The starting design is a 65-residue minibinder that lies against its target, a bacterial HTH hxlR-type domain-containing protein, mainly along its own second helix.

Target: MVNEAADDSEICCPSRLVLDRIGDKWSVLIVLNLGDGPKRFSELRGVLHHVTPKVLTYTLRGMERDGLLTRTVFAEVPPRVEYELTPLGHSLRPVMEPITTWAEEHVDEVLSLRKAHDTRSADEFAG

Starting design: MEEIENMSQDEKEDYAIYIYYTIEEKAEKNDKGKEILEKGLKILEKGEIEDEELYEFVEEYKKLQ

Here is the predicted structure of the unmutated complex.
């Protein structure tokens, strides 16, 4: 019943695929942290607090598949690997910066409102 | 002939992730490859990579070459 409005919900919305990437916090943070140049995996882990290697690997692969960054292997011993934004990836940085600024400026207020909501919901069920 | 002992923790992590990617690209669906990849993830998830663990991971990678 919910989608019985006879809408063809299988119509692809390519911008929504990109919005899913933009809505992924690790992808956002990677774009912002690669803005000043290429970085190694360990350098990204060092600035992306609490990201696990599994999550970072998965995210980097997805971004590479989407054409937002490239992975370059330098022939050294041991090999050195760097991740660098493509021009498409760079074009996202000015879009994402205001979003992260808003988040930083309002996180305390959001958390406070969240606690108030959770307290009210718990009281409504305590009955 | 370079010793893992001379690598910084950042270098060890970068080396381990390089090996992991390389094995995963070449890994066919067999039990031996899956075991090596699972070991690689455990090494990478530690806060400090031990030299002996990385050495064993490198040696297992070389056997797949």
């Amino acid at each position: 019943m919910v989608n019985e409005a006879a809408d063809d919900s299988e119509i692809c919305c390519p911008s929504r695929l990109v919005l899913d990437r933009i809505g992924d916090k690790w992808s956002v943070l990677i774009v912002l942290n690669l803005g000043d140049g290429p970085k190694r995996f360990s350098e990204l882990r060092g600035v992306l607090h609490h990201v696990t290697p599994k999550v970072l690997t998965y995210t980097l692969r997805g971004m590479e598949r989407d054409g937002l960054l490239t992975r370059t292997v330098f022939a050294e011993v041991p090999p050195r690997v760097e991740y660098e934004l493509t021009p498409l990836g760079h074009s996202l940085r000015p879009v994402m910066e205001p979003i992260t600024t808003w988040a930083e400026e309002h996180v305390d207020e959001v958390l406070s409102l969240r606690k108030a909501h959770d307290t009210r919901s718990a009281d409504e069920f305590a009955g | 002939m370079e010793e893992i002992e001379n690598m910084s923790q950042d270098e060890k992590e970068d080396y381990a992730i390089y090996i992991y990617y390389t094995i995963e690209e070449k890994a066919e669906k067999n039990d031996k490859g899956k075991e090596i990849l699972e070991k690689g993830l455990k090494i990478l998830e530690k806060g400090e990579i031990e030299d002996e663990e990385l050495y064993e991971f490198v040696e297992e990678y070389k056997k797949l070459q």

On that helix, Glu13, Asp14 and Glu24 form salt bridges with target Arg45, Arg40 and Arg61, respectively, while Tyr15, Ile17, Tyr18 and Tyr21 supply packing. The binder's third helix rests on target Pro53.

All structures and binding outcomes here are predicted, and none has been measured. Each mutant is compared with its parent, the best design so far.

## Mutant 1

I17M and E45D alter residues lying against target Phe41 and Pro53, respectively. True or false: this mutant binds less tightly than the starting design.

Result: False; it is predicted to bind more tightly, and both substitutions carry forward. Met17 keeps Phe41 and reaches target Thr57, Asp45 stays on Pro53, and binder Tyr21 gains a hydrogen bond to target Glu64. Flexible methionine may fill the space better, though neither substitution is tested alone.

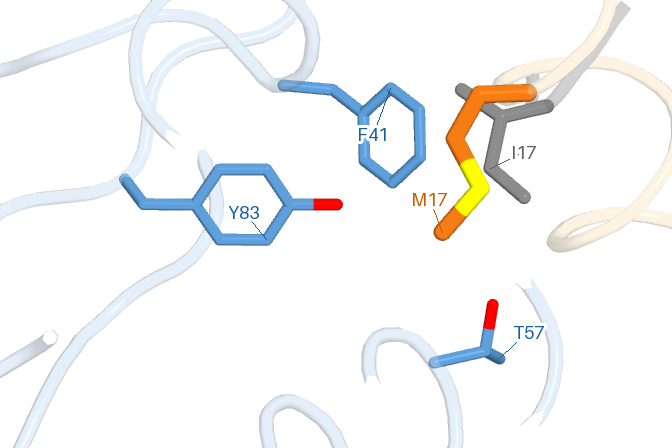
I17M near target Phe41, Thr57 and Tyr83, with the old side chain gray, the new one orange and target residues blue. Only one of the repeated predictions is pictured each time, with dashes for its possible hydrogen bonds; the discussion ignores those that don't recur across predictions.

## Mutant 2

E3D and E25M replace glutamates that only graze target Val77 and Arg61. Do they disrupt association?

Result: No, predicted association is essentially unaffected, and the parent stays. Neither new residue keeps a steady contact, and binder Tyr18 slips off target Val73. Both positions seem peripheral.

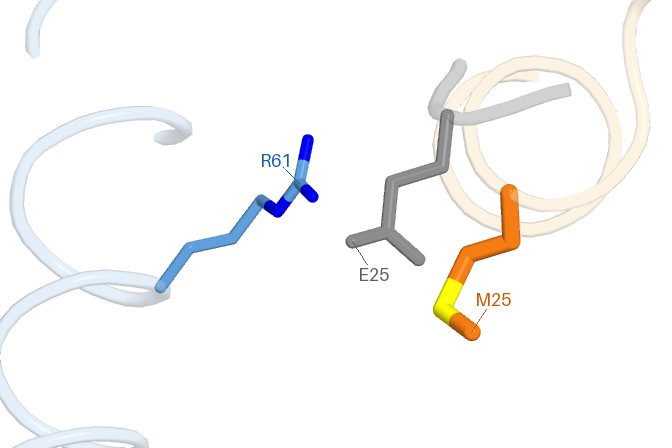
E25M beside target Arg61.

## Mutant 3

D14V removes an aspartate that pairs with target Arg40 and hydrogen-bonds to Ser42. Y18W enlarges a ring resting on target Val73, Pro79 and Val81. Statement: the pair impairs recognition. True?

Result: True; predicted recognition suffers badly, and no reliable binding pose emerges. Valine cannot make aspartate's polar bonds and tryptophan may be too bulky, so either could be responsible.

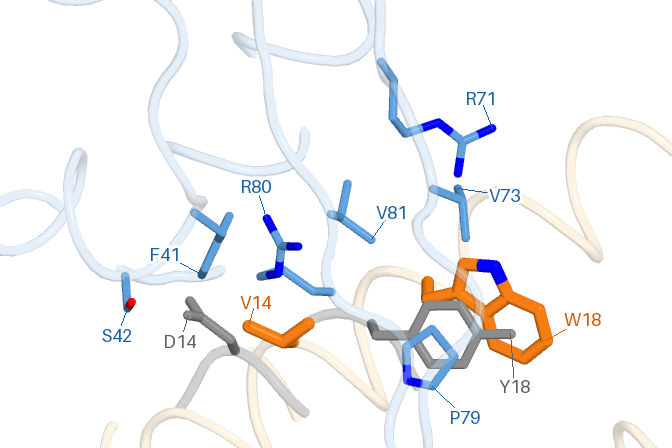
Y18W and D14V with target Ser42, Val73, Pro79 and Val81.

## Mutant 4

Y15E replaces a ring lying on target Pro78 and Pro79. Y21H replaces one that contacts target Thr57, Arg61 and Arg71 and hydrogen-bonds to Glu64. Which binds more tightly, mutant or parent?

Result: The parent, by a wide predicted margin. The mutant's placement is too uncertain for its contacts to be read. Glutamate is probably a poor partner for prolines, but histidine may share the blame.

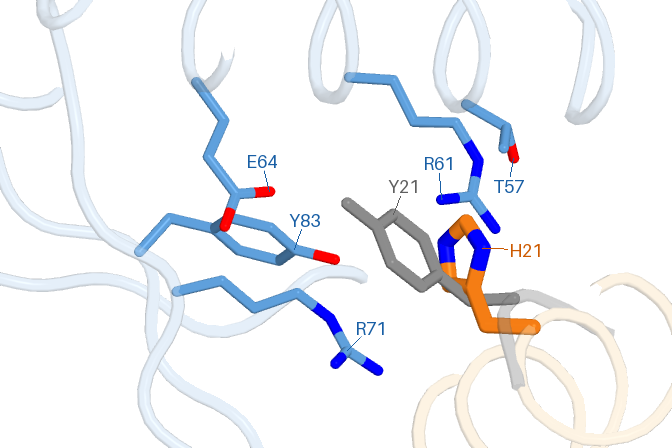
Y21H, overlaid on the parent's pose, near target Thr57, Arg61, Glu64 and Arg71.

## Mutant 5

Y18F removes the hydroxyl from the ring on target Val73, Pro79 and Val81. L44K replaces a leucine that sits on target Pro53 and hydrogen-bonds through its backbone to Arg45. What happens to binding?

Result: Predicted binding becomes much weaker. Phe18 keeps the same neighbors, whereas Lys44 loses the backbone bond and only brushes Pro53. Trading a hydrophobic contact for a charge looks costly, although the missing hydroxyl could matter too.

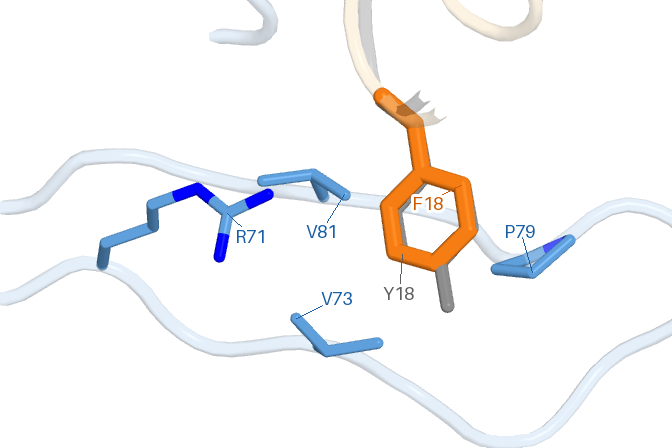
Y18F with target Arg71, Val73, Pro79 and Val81.

## Mutant 6

Y20F strips the hydroxyl from a tyrosine touching target Thr57. True or false: the mutant binds less tightly than the parent.

Result: True, according to the prediction. Phe20 still meets Thr57, but the backbones of binder Tyr21 and Leu44 lose their hydrogen bonds to target Arg61 and Arg45. The hydroxyl may help seat the binder indirectly.

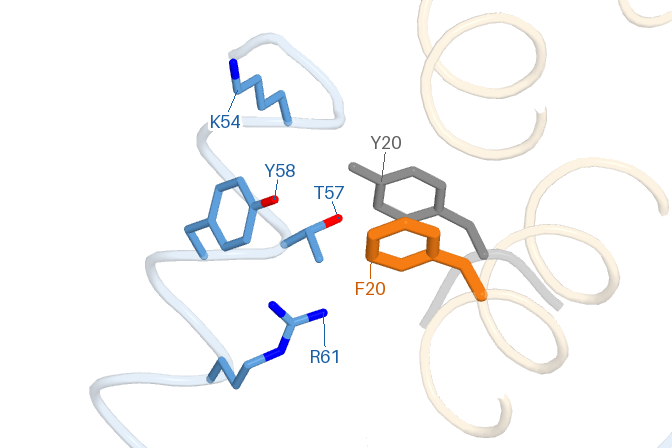
Y20F near target Lys54, Thr57, Tyr58 and Arg61.

## Mutant 7

D10F replaces an aspartate against target Ser42, and E25R reverses a charge at the fringe of target Arg61. Is association disrupted?

Result: No, computed association is about the same, so the parent remains. Phe10 still touches Ser42. Arg25 brings a like charge near Arg61, and binder Glu24 no longer packs against that arginine. Both sites may be exposed enough to absorb such changes.

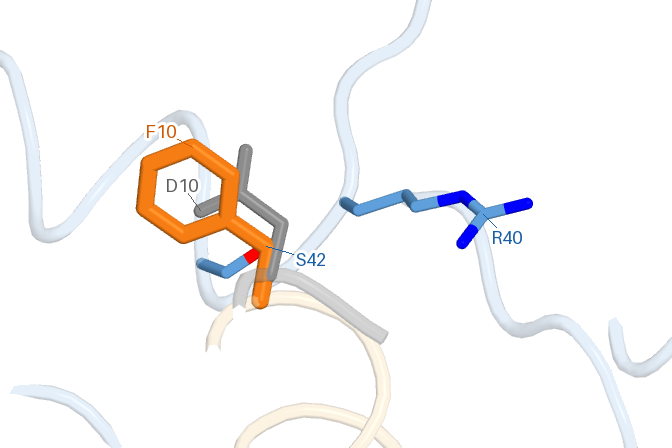
D10F beside target Arg40 and Ser42.

## Mutant 8

Y18I puts a branched aliphatic side chain in place of the ring on target Val73, Pro79 and Val81. Statement: this impairs recognition. True?

Result: True; predicted recognition is severely impaired. Ile18 keeps those neighbors and adds target Arg80, while binder Glu11 takes over from Tyr15 against target Pro78. This patch seems to need tyrosine's particular shape and chemistry, beyond hydrophobic contact alone.

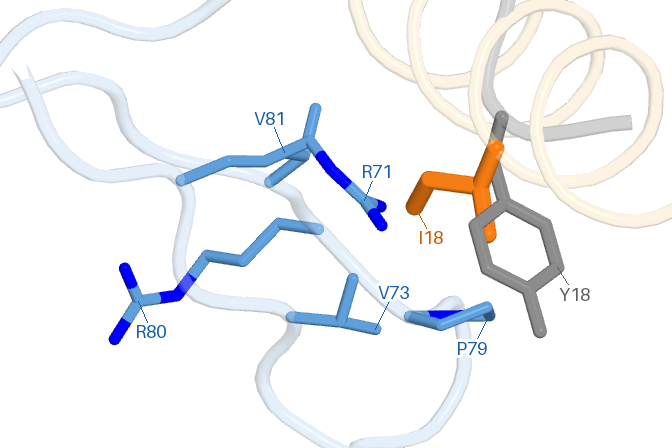
Y18I with target Val73, Pro79, Arg80 and Val81.

## Mutant 9

D14F replaces the aspartate bonded to target Arg40 and Ser42, and Y18W again enlarges the ring on the target's valines and Pro79. Does mutant or parent bind more tightly?

Result: The parent is predicted to bind far more tightly, and the mutant cannot be placed with confidence. Lost polar bonds and added bulk are both plausible causes. As in mutant 3, the two positions cannot be judged separately.

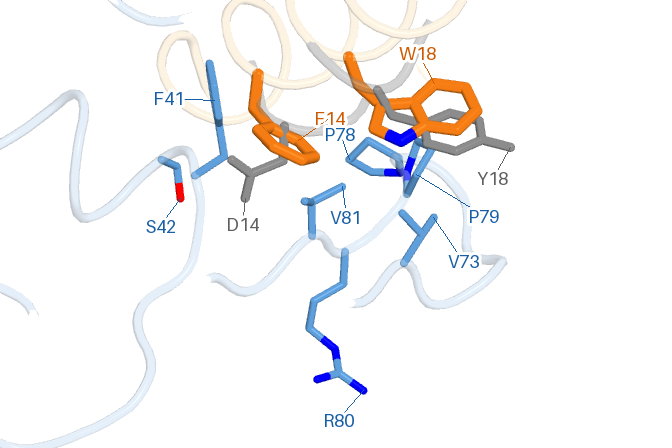
D14F and Y18W near target Phe41, Ser42, Pro79 and Val81.

## Mutant 10

E13Y replaces a glutamate that touches target Phe41 and Ser42 and pairs with Arg45. M17D replaces the methionine on target Phe41 and Thr57. What is the consequence for binding?

Result: Modelled binding weakens. Tyr13 hydrogen-bonds to Arg45 and reaches target Pro53, while Asp17 bonds to target Tyr83 but leaves Thr57. The backbone bonds from binder Tyr21 and Leu44 disappear. Burying a charge beside Phe41 may cost more than the new bonds repay, though Tyr13 could also contribute.

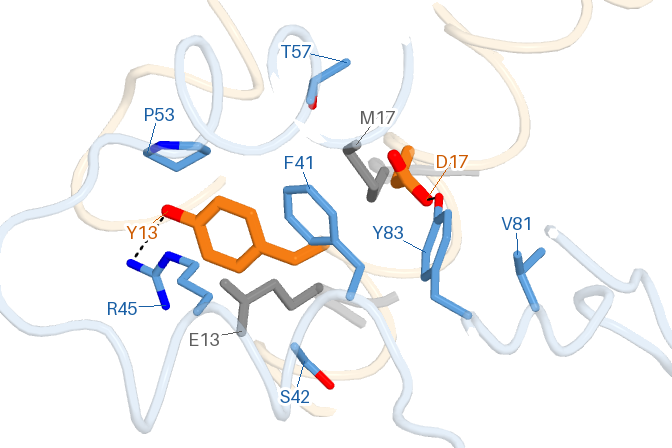
E13Y and M17D among target Phe41, Arg45, Pro53, Thr57 and Tyr83.

## Mutant 11

D10L changes the aspartate against target Ser42, and Y18M replaces the ring on target Val73, Pro79 and Val81 with a flexible chain. True or false: binding is looser than the parent's.

Result: True; it is predicted to be far looser, with no trustworthy pose. Since position 10 has tolerated phenylalanine and Y18I alone was very damaging, losing Tyr18 is the likelier cause.

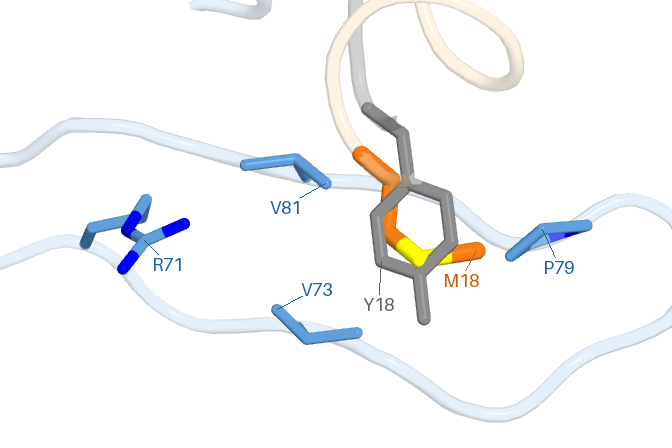
Y18M with target Arg71, Val73, Pro79 and Val81.

## Mutant 12

Y21L replaces the tyrosine that contacts target Thr57, Arg61 and Arg71 and bonds to Glu64. Does it disrupt association?

Result: Yes, predicted association is weaker. Leu21 touches both arginines but loses Thr57 and the hydrogen bonds. A new salt bridge from binder Glu25 to Arg71 does not make up the difference. This polar site probably prefers a side chain that can hydrogen-bond.

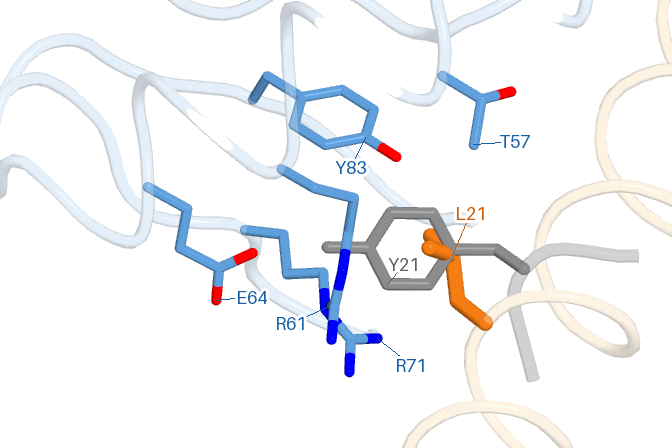
Y21L among target Thr57, Arg61, Glu64, Arg71 and Tyr83.

## Mutant 13

L44W and D45F put large aromatics in place of residues resting on target Pro53. Statement: recognition is impaired. True?

Result: True, and the predicted loss is large. Trp44 stays on Pro53 without the backbone bond to target Arg45, and Phe45 merely skims target Lys54. Contacts also shift along the binder's second helix, suggesting that the combined bulk displaces the binder.

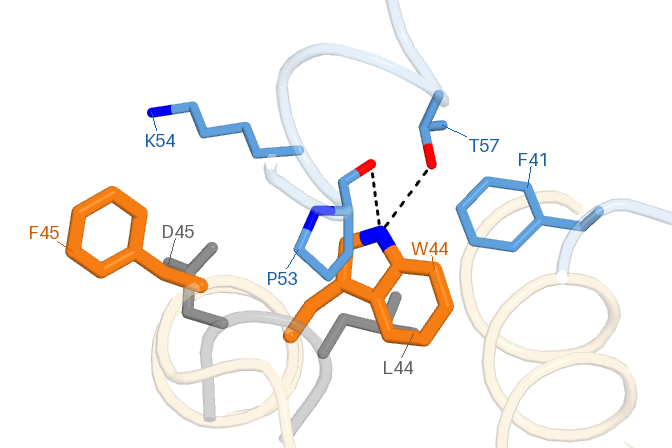
L44W and D45F near target Pro53 and Lys54, with the parent overlaid on the mutant's pose.

## Mutant 14

D10N neutralizes the residue against target Ser42, and D45E restores the longer acid on target Pro53. Which binds more tightly, mutant or parent?

Result: Neither; they look equivalent in the prediction, and the parent is kept. Asn10 and Glu45 retain the same partners, so these conservative changes apparently disturb little.

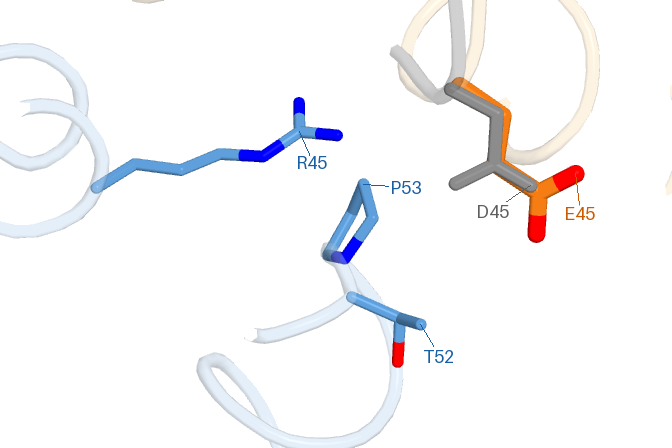
D45E near target Arg45, Thr52 and Pro53.

## Mutant 15

E24M removes the glutamate paired with target Arg61. What does this do to binding?

Result: Predicted binding is about unchanged, and the substitution is not kept. Met24 lies against target Thr57, Tyr58 and Arg61, and this broader packing may offset the lost salt bridge.

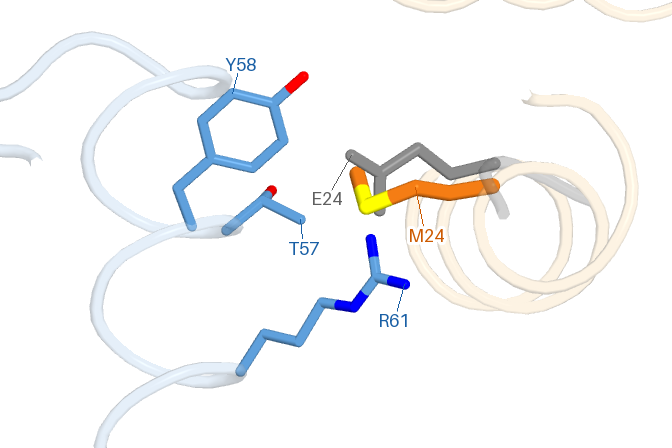
E24M with target Thr57, Tyr58 and Arg61.

## Mutant 16

Y21Q puts an amide in place of the tyrosine that meets target Thr57, Arg61, Glu64 and Arg71. True or false: the mutant binds less tightly.

Result: False; predicted binding is tighter, and Y21Q joins I17M and E45D in the new parent. Gln21 hydrogen-bonds to target Thr57, Arg71 and Tyr83, although binder Tyr20 leaves Thr57. An amide both donates and accepts hydrogen bonds, which probably suits this site better than tyrosine's bulk or leucine's nonpolar tip.

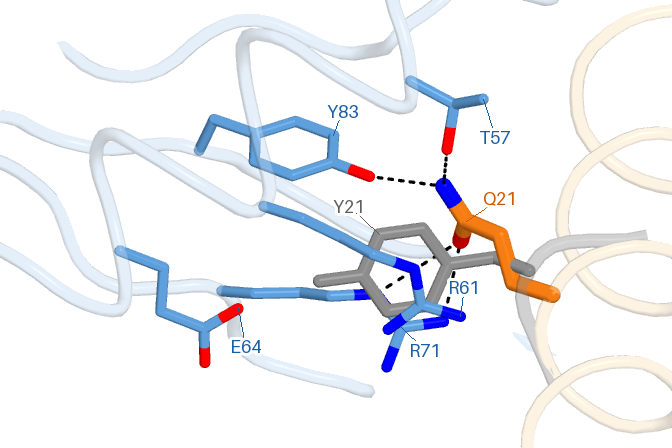
Y21Q among target Thr57, Arg61, Glu64, Arg71 and Tyr83.

## Mutant 17

G40A adds a methyl group in the binder's third helix, where glycine has no steady target contact. Does it disrupt association?

Result: Yes, predicted association is greatly weakened. Ala40 has no steady contact either, while binder Gln21 gains packing on target Thr57 and Tyr18 loses target Val73. These shifts hardly explain so large a drop; the methyl may crowd the binder's own helices.

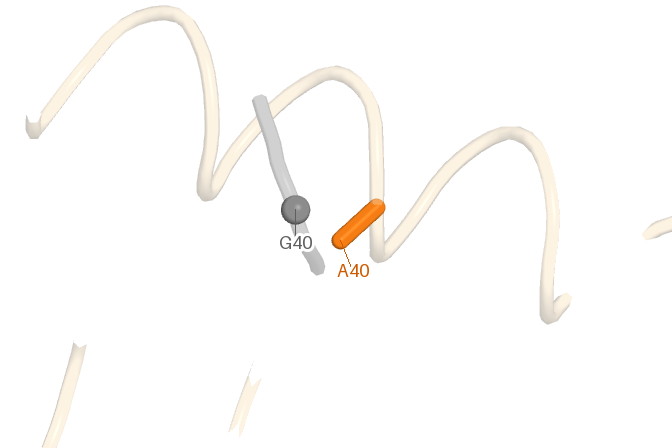
G40A, with no target residue close enough to be drawn.

## Mutant 18

E13Q neutralizes the glutamate that touches target Phe41 and Ser42 and pairs with Arg45. D45E lengthens an aspartate that now only grazes target Arg45 and Pro53. Statement: recognition is impaired. True?

Result: Not true; predicted recognition improves, and both substitutions are kept. Gln13 leaves Phe41, stays on Ser42 and hydrogen-bonds to Arg45, while Glu45 settles onto Pro53. A neutral partner seems sufficient for Arg45, but the gain cannot be assigned to either substitution alone.

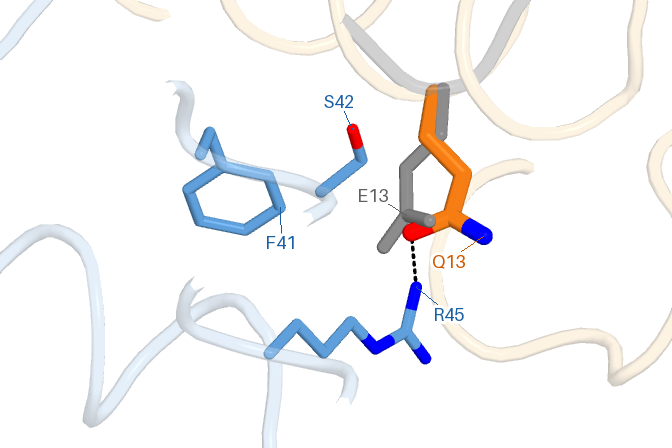
E13Q beside target Phe41, Ser42 and Arg45.

## The best design

Mutant 18 is the best overall, with a confidently modelled interface and far better predicted binding than the start. It carries E13Q, I17M and Y21Q, with position 45 back at glutamate.

Final design: MEEIENMSQDEKQDYAMYIYQTIEEKAEKNDKGKEILEKGLKILEKGEIEDEELYEFVEEYKKLQ

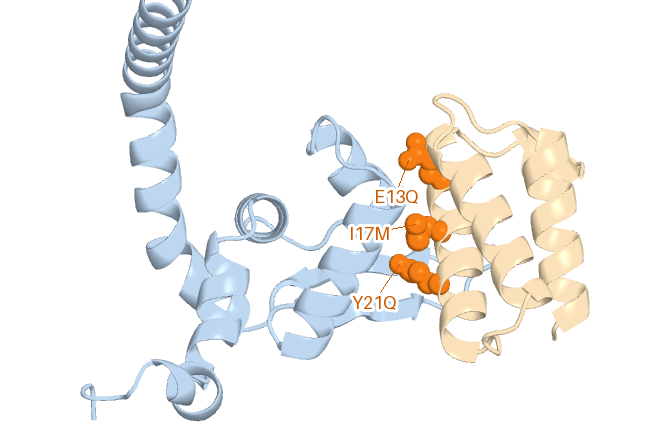
The final complex, with the target pale blue, the binder pale orange and side chains that differ from the start as orange spheres.

## What the target wants

The predictions favor a binder whose second helix places Tyr18 on target Val73, Pro79 and Val81, flexible, nonpolar Met17 on Phe41, Pro53 and Thr57, and the amide of Gln21 among Thr57, Arg71 and Tyr83. Gln13 suits target Arg45. They also support keeping Asp14 at target Arg40 and Ser42, Tyr15 on Pro78 and Pro79, and Leu44 on Pro53, though these were changed only alongside other residues. Binder positions 3, 10, 24 and 25 appear permissive, and position 45 accepts either acid.

The predictions argue against replacing Tyr18, removing the hydroxyl of Tyr20, putting leucine at position 21 or enlarging Gly40. With less certainty, they disfavor a charge at binder position 17 or 44, and paired aromatics at 44 and 45.